A tyrosine lay at the middle of this site on YedL, an N-acetyltransferase from Bordetella. It sat on a strand, with an aspartate and a histidine nearby and an arginine on its other side. Facing it was a minibinder of 78 residues.

The target sequence, possibly a single domain of the protein: MELETAYWDGELVIAVQPREARMSHWIHAPRAWRSLDGQMLFDLTDSDWDLYGVSGDDEDCLVLALRRYPGAGPLVRLTIARGSLDMHLEGRSLPADDLLQQLQAWTDA

The starting binder: MIYRARAYKLNLPEPYWKIAVEDENERGVASNGRVEVDGEPRPIIYVYETEEYYILEEASDEYKKLLALAEKVAEKLN

Modelled complex:
Amino acid sequence: MELETAYWDGELVIAVQPREARMSHWIHAPRAWRSLDGQMLFDLTDSDWDLYGVSGDDEDCLVLALRRYPGAGPLVRLTIARGSLDMHLEGRSLPADDLLQQLQAWTDA
Amino acid sequence: MIYRARAYKLNLPEPYWKIAVEDENERGVASNGRVEVDGEPRPIIYVYETEEYYILEEASDEYKKLLALAEKVAEKLN
């Protein structure tokens, strides 16, 4: 079952689909969309990318902390700008449909 | 390499705590989990590379005690 949280008065929705893994480690792979028209920003729900936290709710950007399960790799920060919903991965601008490929490149570095 | 324990609170919409032991580059080396001991799930900190785990002995204040256990694991790794 999917769990949803809305940000910025409902402009952005982030949902996770909890999945249990080894040692009862729960993976919260996220997806996000714009509420106005339902346009998907990204969808990591079929991946091992685990959402550790969301910060910056009261600011002009939201920061999602991600780490690839089982957790033996780097913490990677995805930033989403309020209003435009432009995304940056560790400060680098992202095409909307390419997040998974870019995350995999970070783990290969 | 210097290791430290970190706690992350995920609120979507209910809180979930993720506890990790990380190196100085924020790379994870251990995390919280659970294993069965005598048919009862017990909270642990497990180390990925060695697959060793450290069981939390007290049931109360699980989050705070798991973070403290992770800090001890970090000290052992240093």

Every structure and every effect on binding you will meet here was a computational call from a model of the interface, and none was measured. That tyrosine was the target's Tyr52, touched by the binder's Tyr8, Leu10 and Lys18. In each round, a script placed mutations in the best binder so far, which we'll call the template.

## Round 1: E26D+R27L

When introduced into the binder, E26D+R27L was predicted to impair binding severely. The binder's Glu26, in a loop, had formed a salt bridge with the target's Arg77, while its neighbour Arg27 lay against the target's Gly73 and Pro74. Aspartate kept the charge but shortened the reach, and leucine removed a positive charge. The model could no longer place the binder reliably, and either mutation might have been responsible.

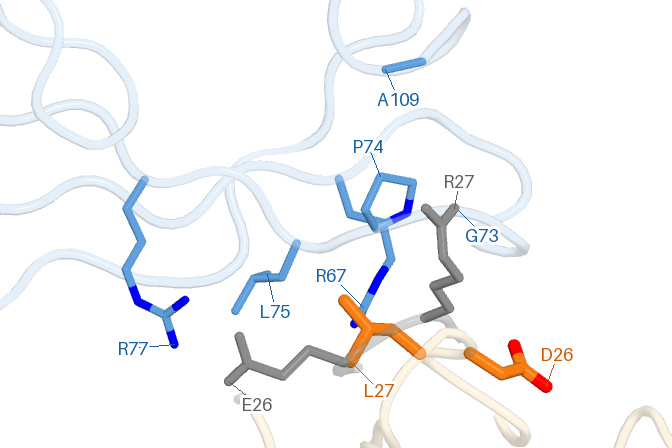
E26D+R27L is laid onto the earlier pose near Arg67, Gly73, Pro74 and Arg77, with old side chains gray, new ones orange and target residues blue. In every panel, a dashed line is a polar contact in that particular model; only those that persist from model to model count as bonds in the text.

## Round 2: K18L

From what the model said, K18L likely diminished binding sharply. Lys18, on the binder's second strand, had rested against the target's His28 and Tyr52, hydrogen-bonded to His28 and the Leu51 backbone, and formed a salt bridge with Asp50. Leucine could offer only hydrophobic contact. No dependable complex emerged, which suggested that the charged tip mattered.

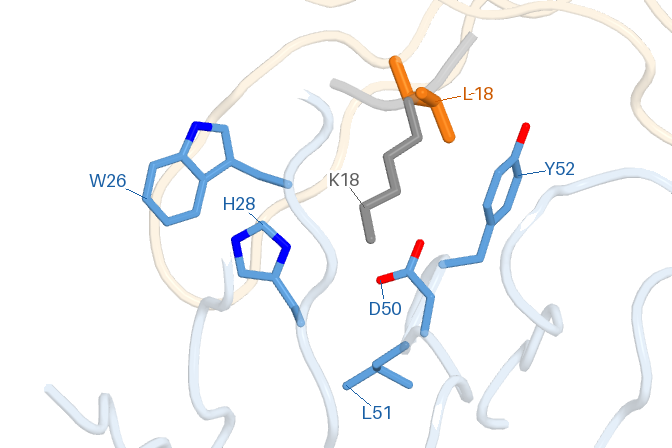
K18L is shown with the target's Trp26, His28, Asp50, Leu51 and Tyr52.

## Round 3: K18W+V29S

K18W+V29S was expected to weaken binding greatly. Tryptophan put a bulky, neutral ring where the lysine had reached the target's Asp50, and serine replaced a third-strand valine that only grazed the target's Gly71. The binder's position became uncertain. Given the previous round, losing the lysine was the likelier cause.

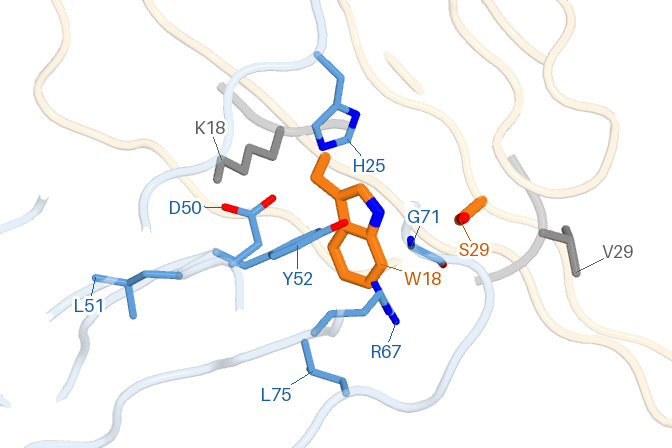
K18W+V29S is overlaid on the earlier pose beside the target's Asp50, Tyr52 and Gly71.

## Round 4: E26F

When you put E26F into the binder, predicted affinity fell steeply. Besides pairing with the target's Arg77, Glu26 had leaned on Leu75 and used its backbone to hydrogen-bond with Arg67 and Leu75. Phenylalanine might have suited the leucine, but it had no charge to offer the arginines, and the model found no convincing arrangement.

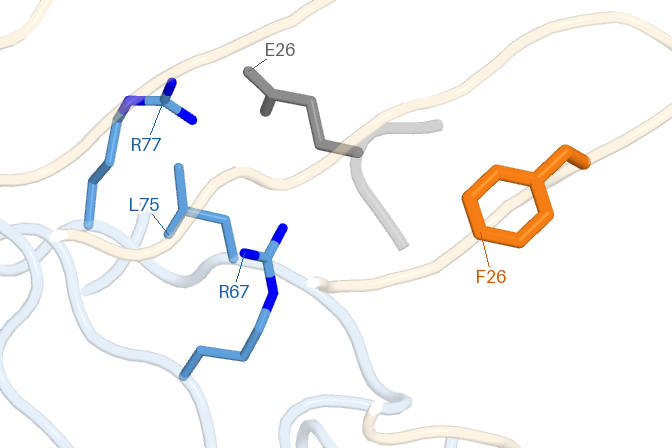
E26F is superimposed on the earlier pose among the target's Arg67, Leu75 and Arg77.

## Round 5: L10F+R27L

Under the L10F+R27L variant, the modelled interaction was strongly disfavoured. Leu10, on the binder's first strand, had nestled against the target's His28, Leu51, Tyr52 and Gly53, and phenylalanine was larger and stiffer. With no trustworthy structure, we couldn't tell whether that mattered. R27L had now appeared in two steep declines, though never alone.

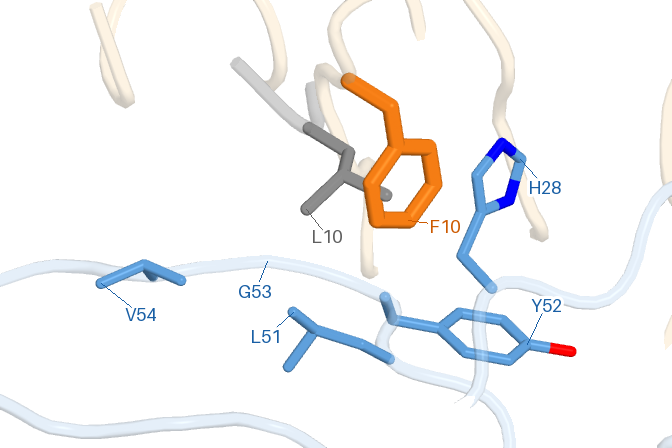
L10F is set onto the earlier pose by the target's His28, Leu51, Tyr52 and Gly53.

## Round 6: Y8W

Per the model, Y8W probably left recognition of the target intact. This first-strand position touched the target's Tyr52 and Leu75 with either ring. The binder's Leu10 lost touch with Tyr52, and its Leu12 with the target's Val16, at no evident cost. The larger ring brought no advantage, so the template kept tyrosine.

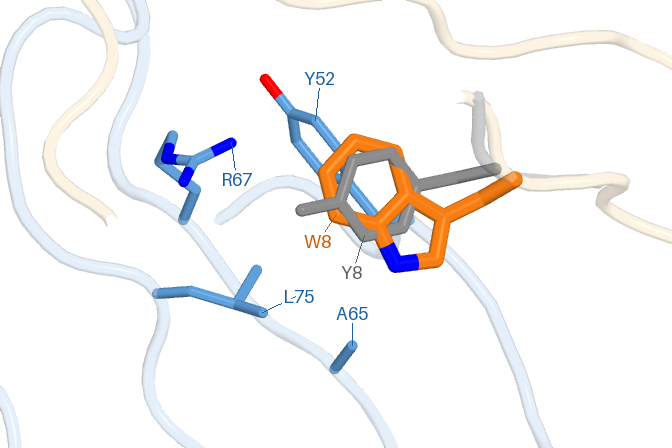
Y8W appears with the target's Tyr52, Ala65, Arg67 and Leu75.

## Round 7: R27H

Once introduced, R27H had essentially no effect on predicted binding. Histidine lay against the target's Gly73 and Pro74 just as arginine had. This loop position apparently needed no full positive charge, provided something suitable covered that surface. The template stayed as it was.

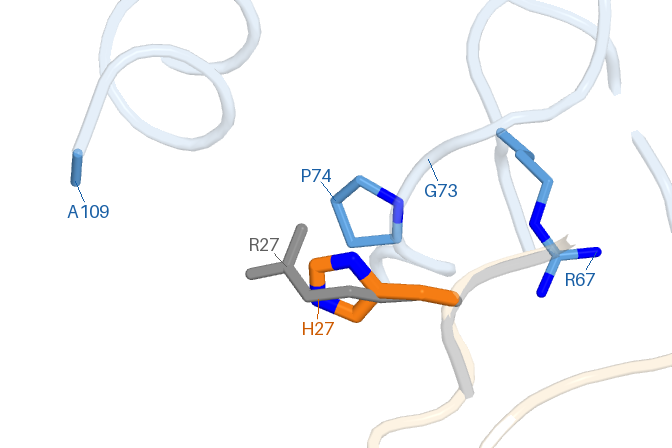
R27H is drawn next to the target's Arg67, Gly73 and Pro74.

## Round 8: Y8E+E26G

Going by the model, Y8E+E26G likely diminished binding. The binder's Glu8 still touched the target's Tyr52 but no longer Leu75. Gly26 kept the backbone bond to the target's Arg67, while losing the Arg77 salt bridge and all contact with Leu75. The binder's Gly28 also switched its backbone bond from the target's Gly73 to Gly71. Both mutations uncovered Leu75, so both may have contributed.

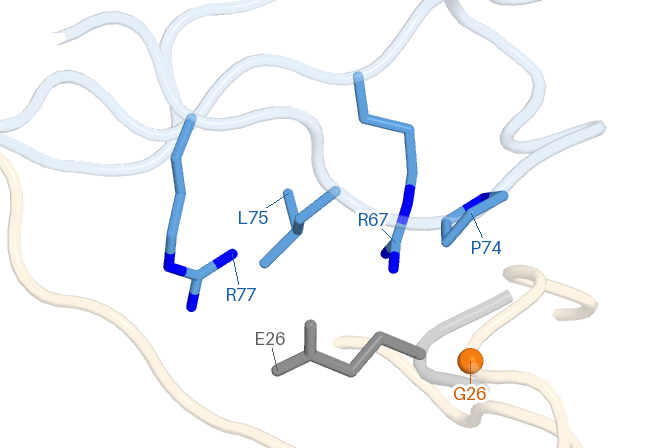
E26G is shown facing the target's Arg67, Pro74, Leu75 and Arg77.

## Round 9: P13M+G28E

P13M+G28E was expected to weaken binding drastically. The binder's Pro13 had only brushed the target's Leu3, whereas Gly28 had bonded backbone to backbone with the target's Gly73. Both sat in loops, where proline and glycine often set the shape. Either replacement could have disturbed that shape, and the model settled on no clear complex.

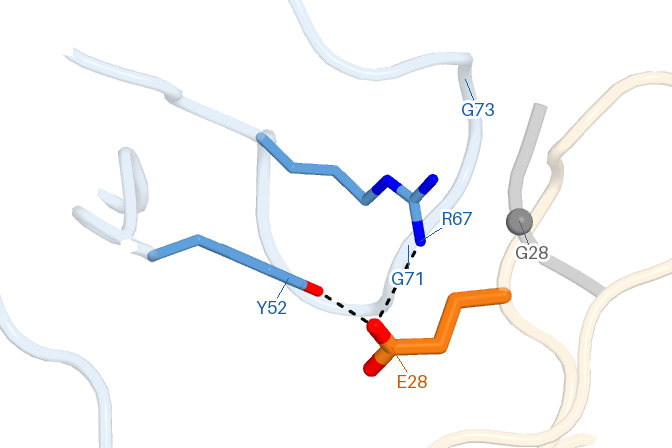
G28E is pictured with the target's Tyr52, Arg67, Gly71 and Gly73.

## Round 10: L10W+E22T

With L10W+E22T in the binder, computed affinity held, and the template was unchanged. Trp10 touched the target's Leu51 and Gly53 but gave up His28 and Tyr52. Thr22, on the second strand, lost glutamate's salt bridge and scarcely reached the target's Arg67. The binder's Asn32 gained a backbone bond to the target's His25, but the contacts didn't really explain why the losses cost so little. Bulk at position 10 was evidently tolerable here.

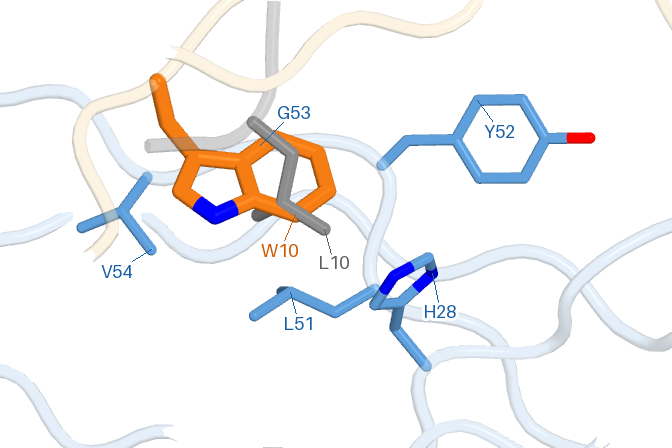
L10W is displayed against the target's His28, Leu51, Tyr52 and Gly53.

## Round 11: E26Q+R34I

Under E26Q+R34I, the predicted interaction was largely unaffected, and neither mutation was kept. The binder's Gln26 preserved the backbone bonds and the contact with the target's Leu75, and met Arg77 with a hydrogen bond in place of the salt bridge. Length and polarity thus seemed more important than charge. Ile34, on the third strand, kept the backbone bond to the target's Met23 but lost contact with Ser24.

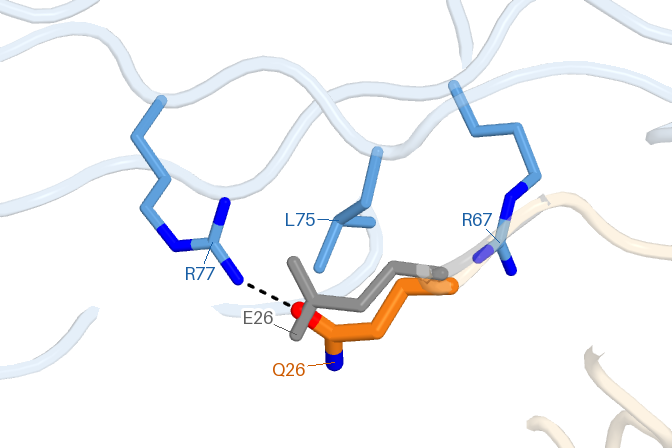
E26Q is seen with the target's Arg67, Leu75 and Arg77.

## Round 12: N11G+K18V

Per the model, N11G+K18V probably impaired recognition badly, leaving the binder without a reliable placement. Its Asn11 had only skimmed the target's Thr5, although glycine could have loosened the first strand. Valine, short and nonpolar, couldn't supply the lysine's bonds to the target's Asp50, His28 and Leu51. That fitted both earlier replacements of Lys18.

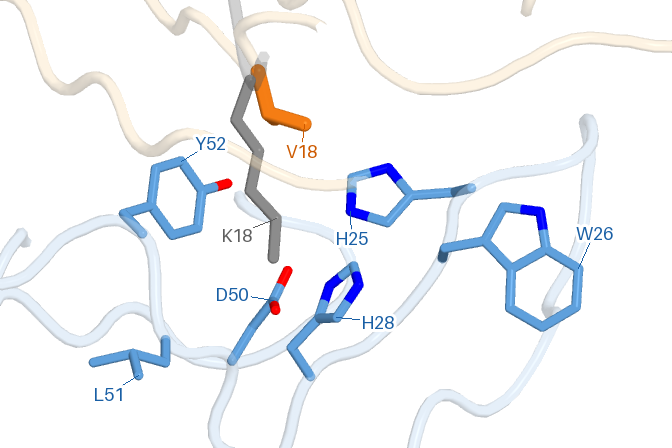
K18V is placed on the earlier pose near the target's His28, Asp50, Leu51 and Tyr52.

## Round 13: K9M+G28W

Introduced together, K9M+G28W impaired predicted binding. The binder's position 9 stayed at the fringe, near the target's Tyr52 and Gly53. Trp28 gained contact with the target's Tyr52 and Arg67, but glycine's backbone bond to Gly73 vanished. So did the bonds from the binder's Glu26 to the target's Leu75 and from its Tyr48 to Pro70. The ring seemed to have pushed the neighbouring loops out of position.

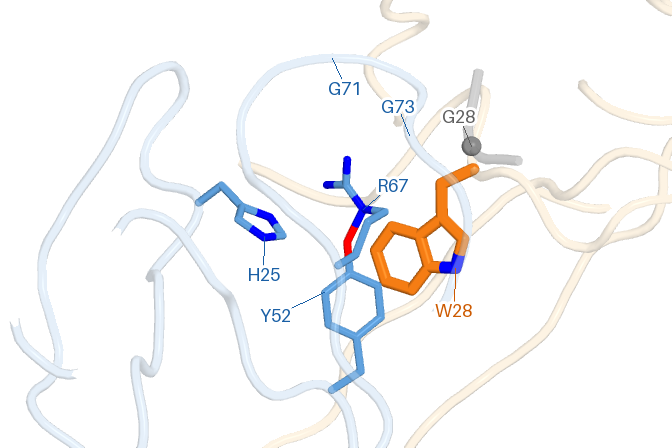
G28W is shown amid the target's Tyr52, Arg67, Gly71 and Gly73.

## Round 14: L12I+Y48H

From what the model said, L12I+Y48H likely enhanced binding, and this variant became the template. In the loop after the binder's first strand, Leu12 had touched only the target's Val16, whereas isoleucine also reached Leu3 and His28. In another loop, His48 kept tyrosine's contact and hydrogen bond with the target's Pro70 while releasing Gly71 and Ala72. The binder's Arg34 also left the target's Ser24. A snugger hydrophobic fit at position 12 was a plausible explanation, but neither mutation was tested alone.

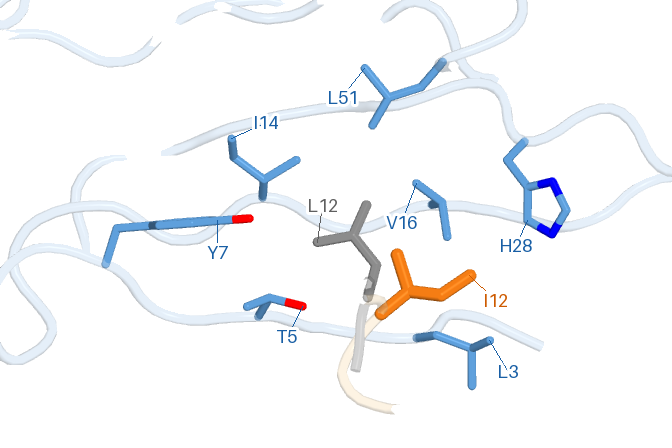
L12I is drawn with the target's Leu3, Thr5, Val16 and His28.

## Round 15: R34Q

R34Q was expected to improve binding, and it joined L12I+Y48H in the template. Before and after, the binder's residue 34 made the same backbone bond to the target's Met23, so the contacts didn't explain the gain. Perhaps shedding a positive charge near the target's Arg22 helped, although the uncharged isoleucine had brought no gain alongside E26Q.

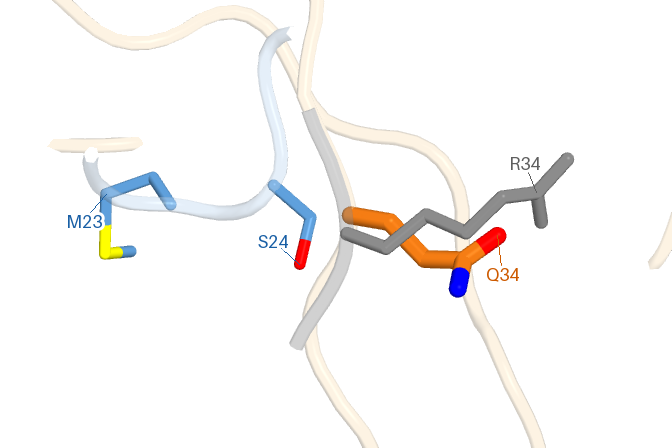
R34Q appears beside the target's Met23 and Ser24.

## Round 16: L10M+I12V

When you put L10M+I12V into the new template, predicted affinity fell. The binder's Met10 kept the target's His28, Leu51 and Tyr52 but lost Gly53. The smaller Val12 kept Val16 and picked up Glu4, while losing Leu3 and His28. Both mutations were conservative, yet together they appeared to loosen the fit.

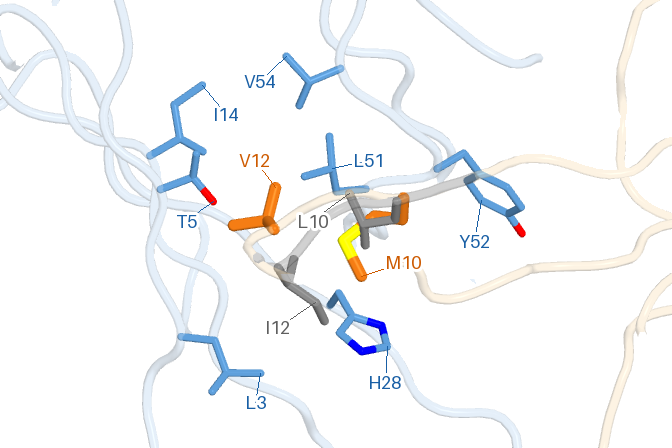
L10M+I12V is shown near the target's Leu3, His28, Leu51 and Tyr52.

## Round 17: I12W+E51Q

Under I12W+E51Q, the computed interaction was disfavoured. The binder's Trp12 spread across the target's Leu3, Glu4, Thr5, Ile14 and Val16, but let go of His28. On the fifth strand, Gln51 lost glutamate's salt bridge to the target's Arg22. Either loss could have mattered, and the broader contact didn't rescue the pair.

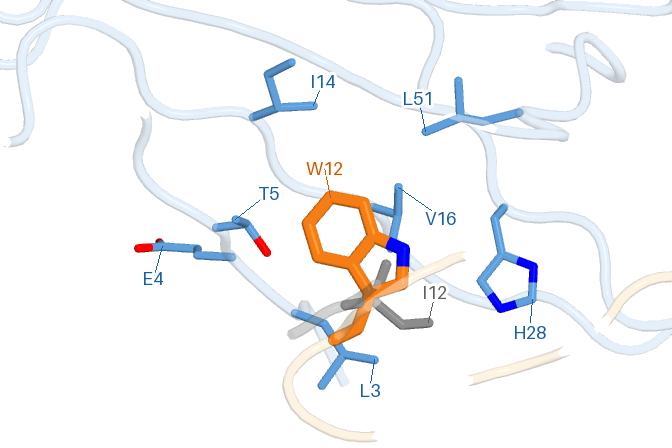
I12W is pictured among the target's Leu3, Glu4, Thr5, Ile14, Val16 and His28.

## Round 18: E26I

Per the model, E26I probably impaired recognition severely, and no credible complex remained. Isoleucine put a branched hydrocarbon where the binder's glutamate had reached past the target's Leu75 to Arg77. As with phenylalanine, the likely problem was the missing polar tip.

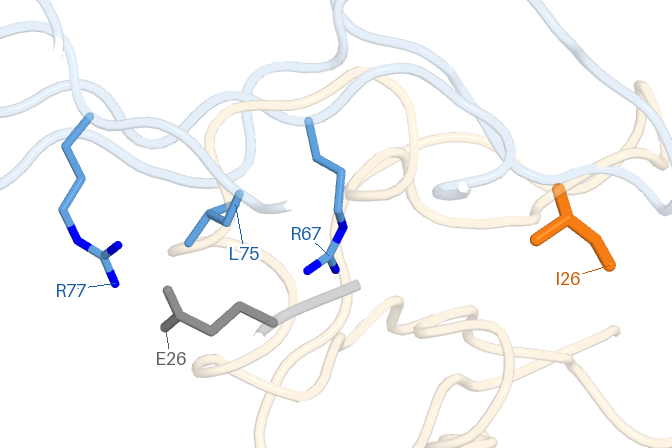
E26I is mapped onto the earlier pose with the target's Arg67, Leu75 and Arg77.

## What the target asked for

The best design came from round 15 and carried L12I+Y48H+R34Q. Its predicted binding was far better than that of the start, and the model was confident in its interface.

The final binder: MIYRARAYKLNIPEPYWKIAVEDENERGVASNGQVEVDGEPRPIIYVHETEEYYILEEASDEYKKLLALAEKVAEKLN

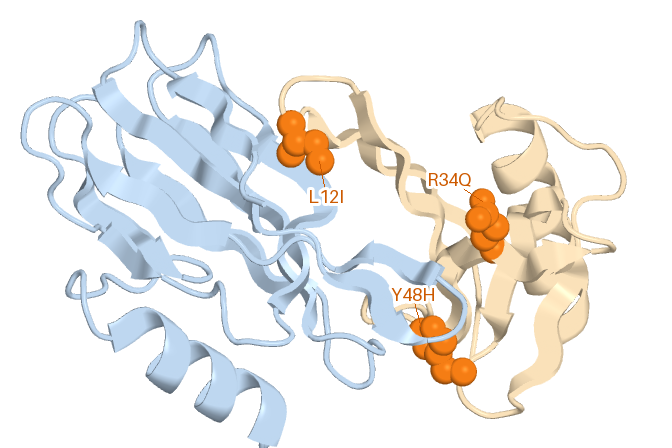
The whole final complex is shown with the target pale blue, the binder pale orange and the side chains that differ from the start as orange spheres.

So what did the predictions favour? Above all, they favoured two long, polar side chains on the binder: lysine at 18, reaching the target's Asp50, His28 and Leu51, and glutamate at 26, reaching Arg77. Glutamine appeared an acceptable substitute at 26. Glycine at 28 seemed to let that loop bond closely to the target's backbone, at Gly71 in the final model, and either arginine or histidine served at 27.

Around the target's Tyr52, His28 and Val16, the predictions favoured well-fitted hydrophobic residues: an aromatic at binder position 8, leucine at 10 and isoleucine at 12. Toward the other end, they favoured histidine at 48 against the target's Pro70, though only as tested with Ile12, and glutamine at 34. The binder's Ile44, Tyr46 and Tyr53 gathered around the target's Met23, and its Glu51 paired with Arg22.

The clearest things to avoid were hydrophobic replacements at binder positions 18 and 26. On the weaker evidence of paired mutations, the predictions also discouraged shortening residue 26, putting leucine at 27 and giving residue 28 a large side chain. Wherever tryptophan was tried, the extra bulk never brought a predicted gain.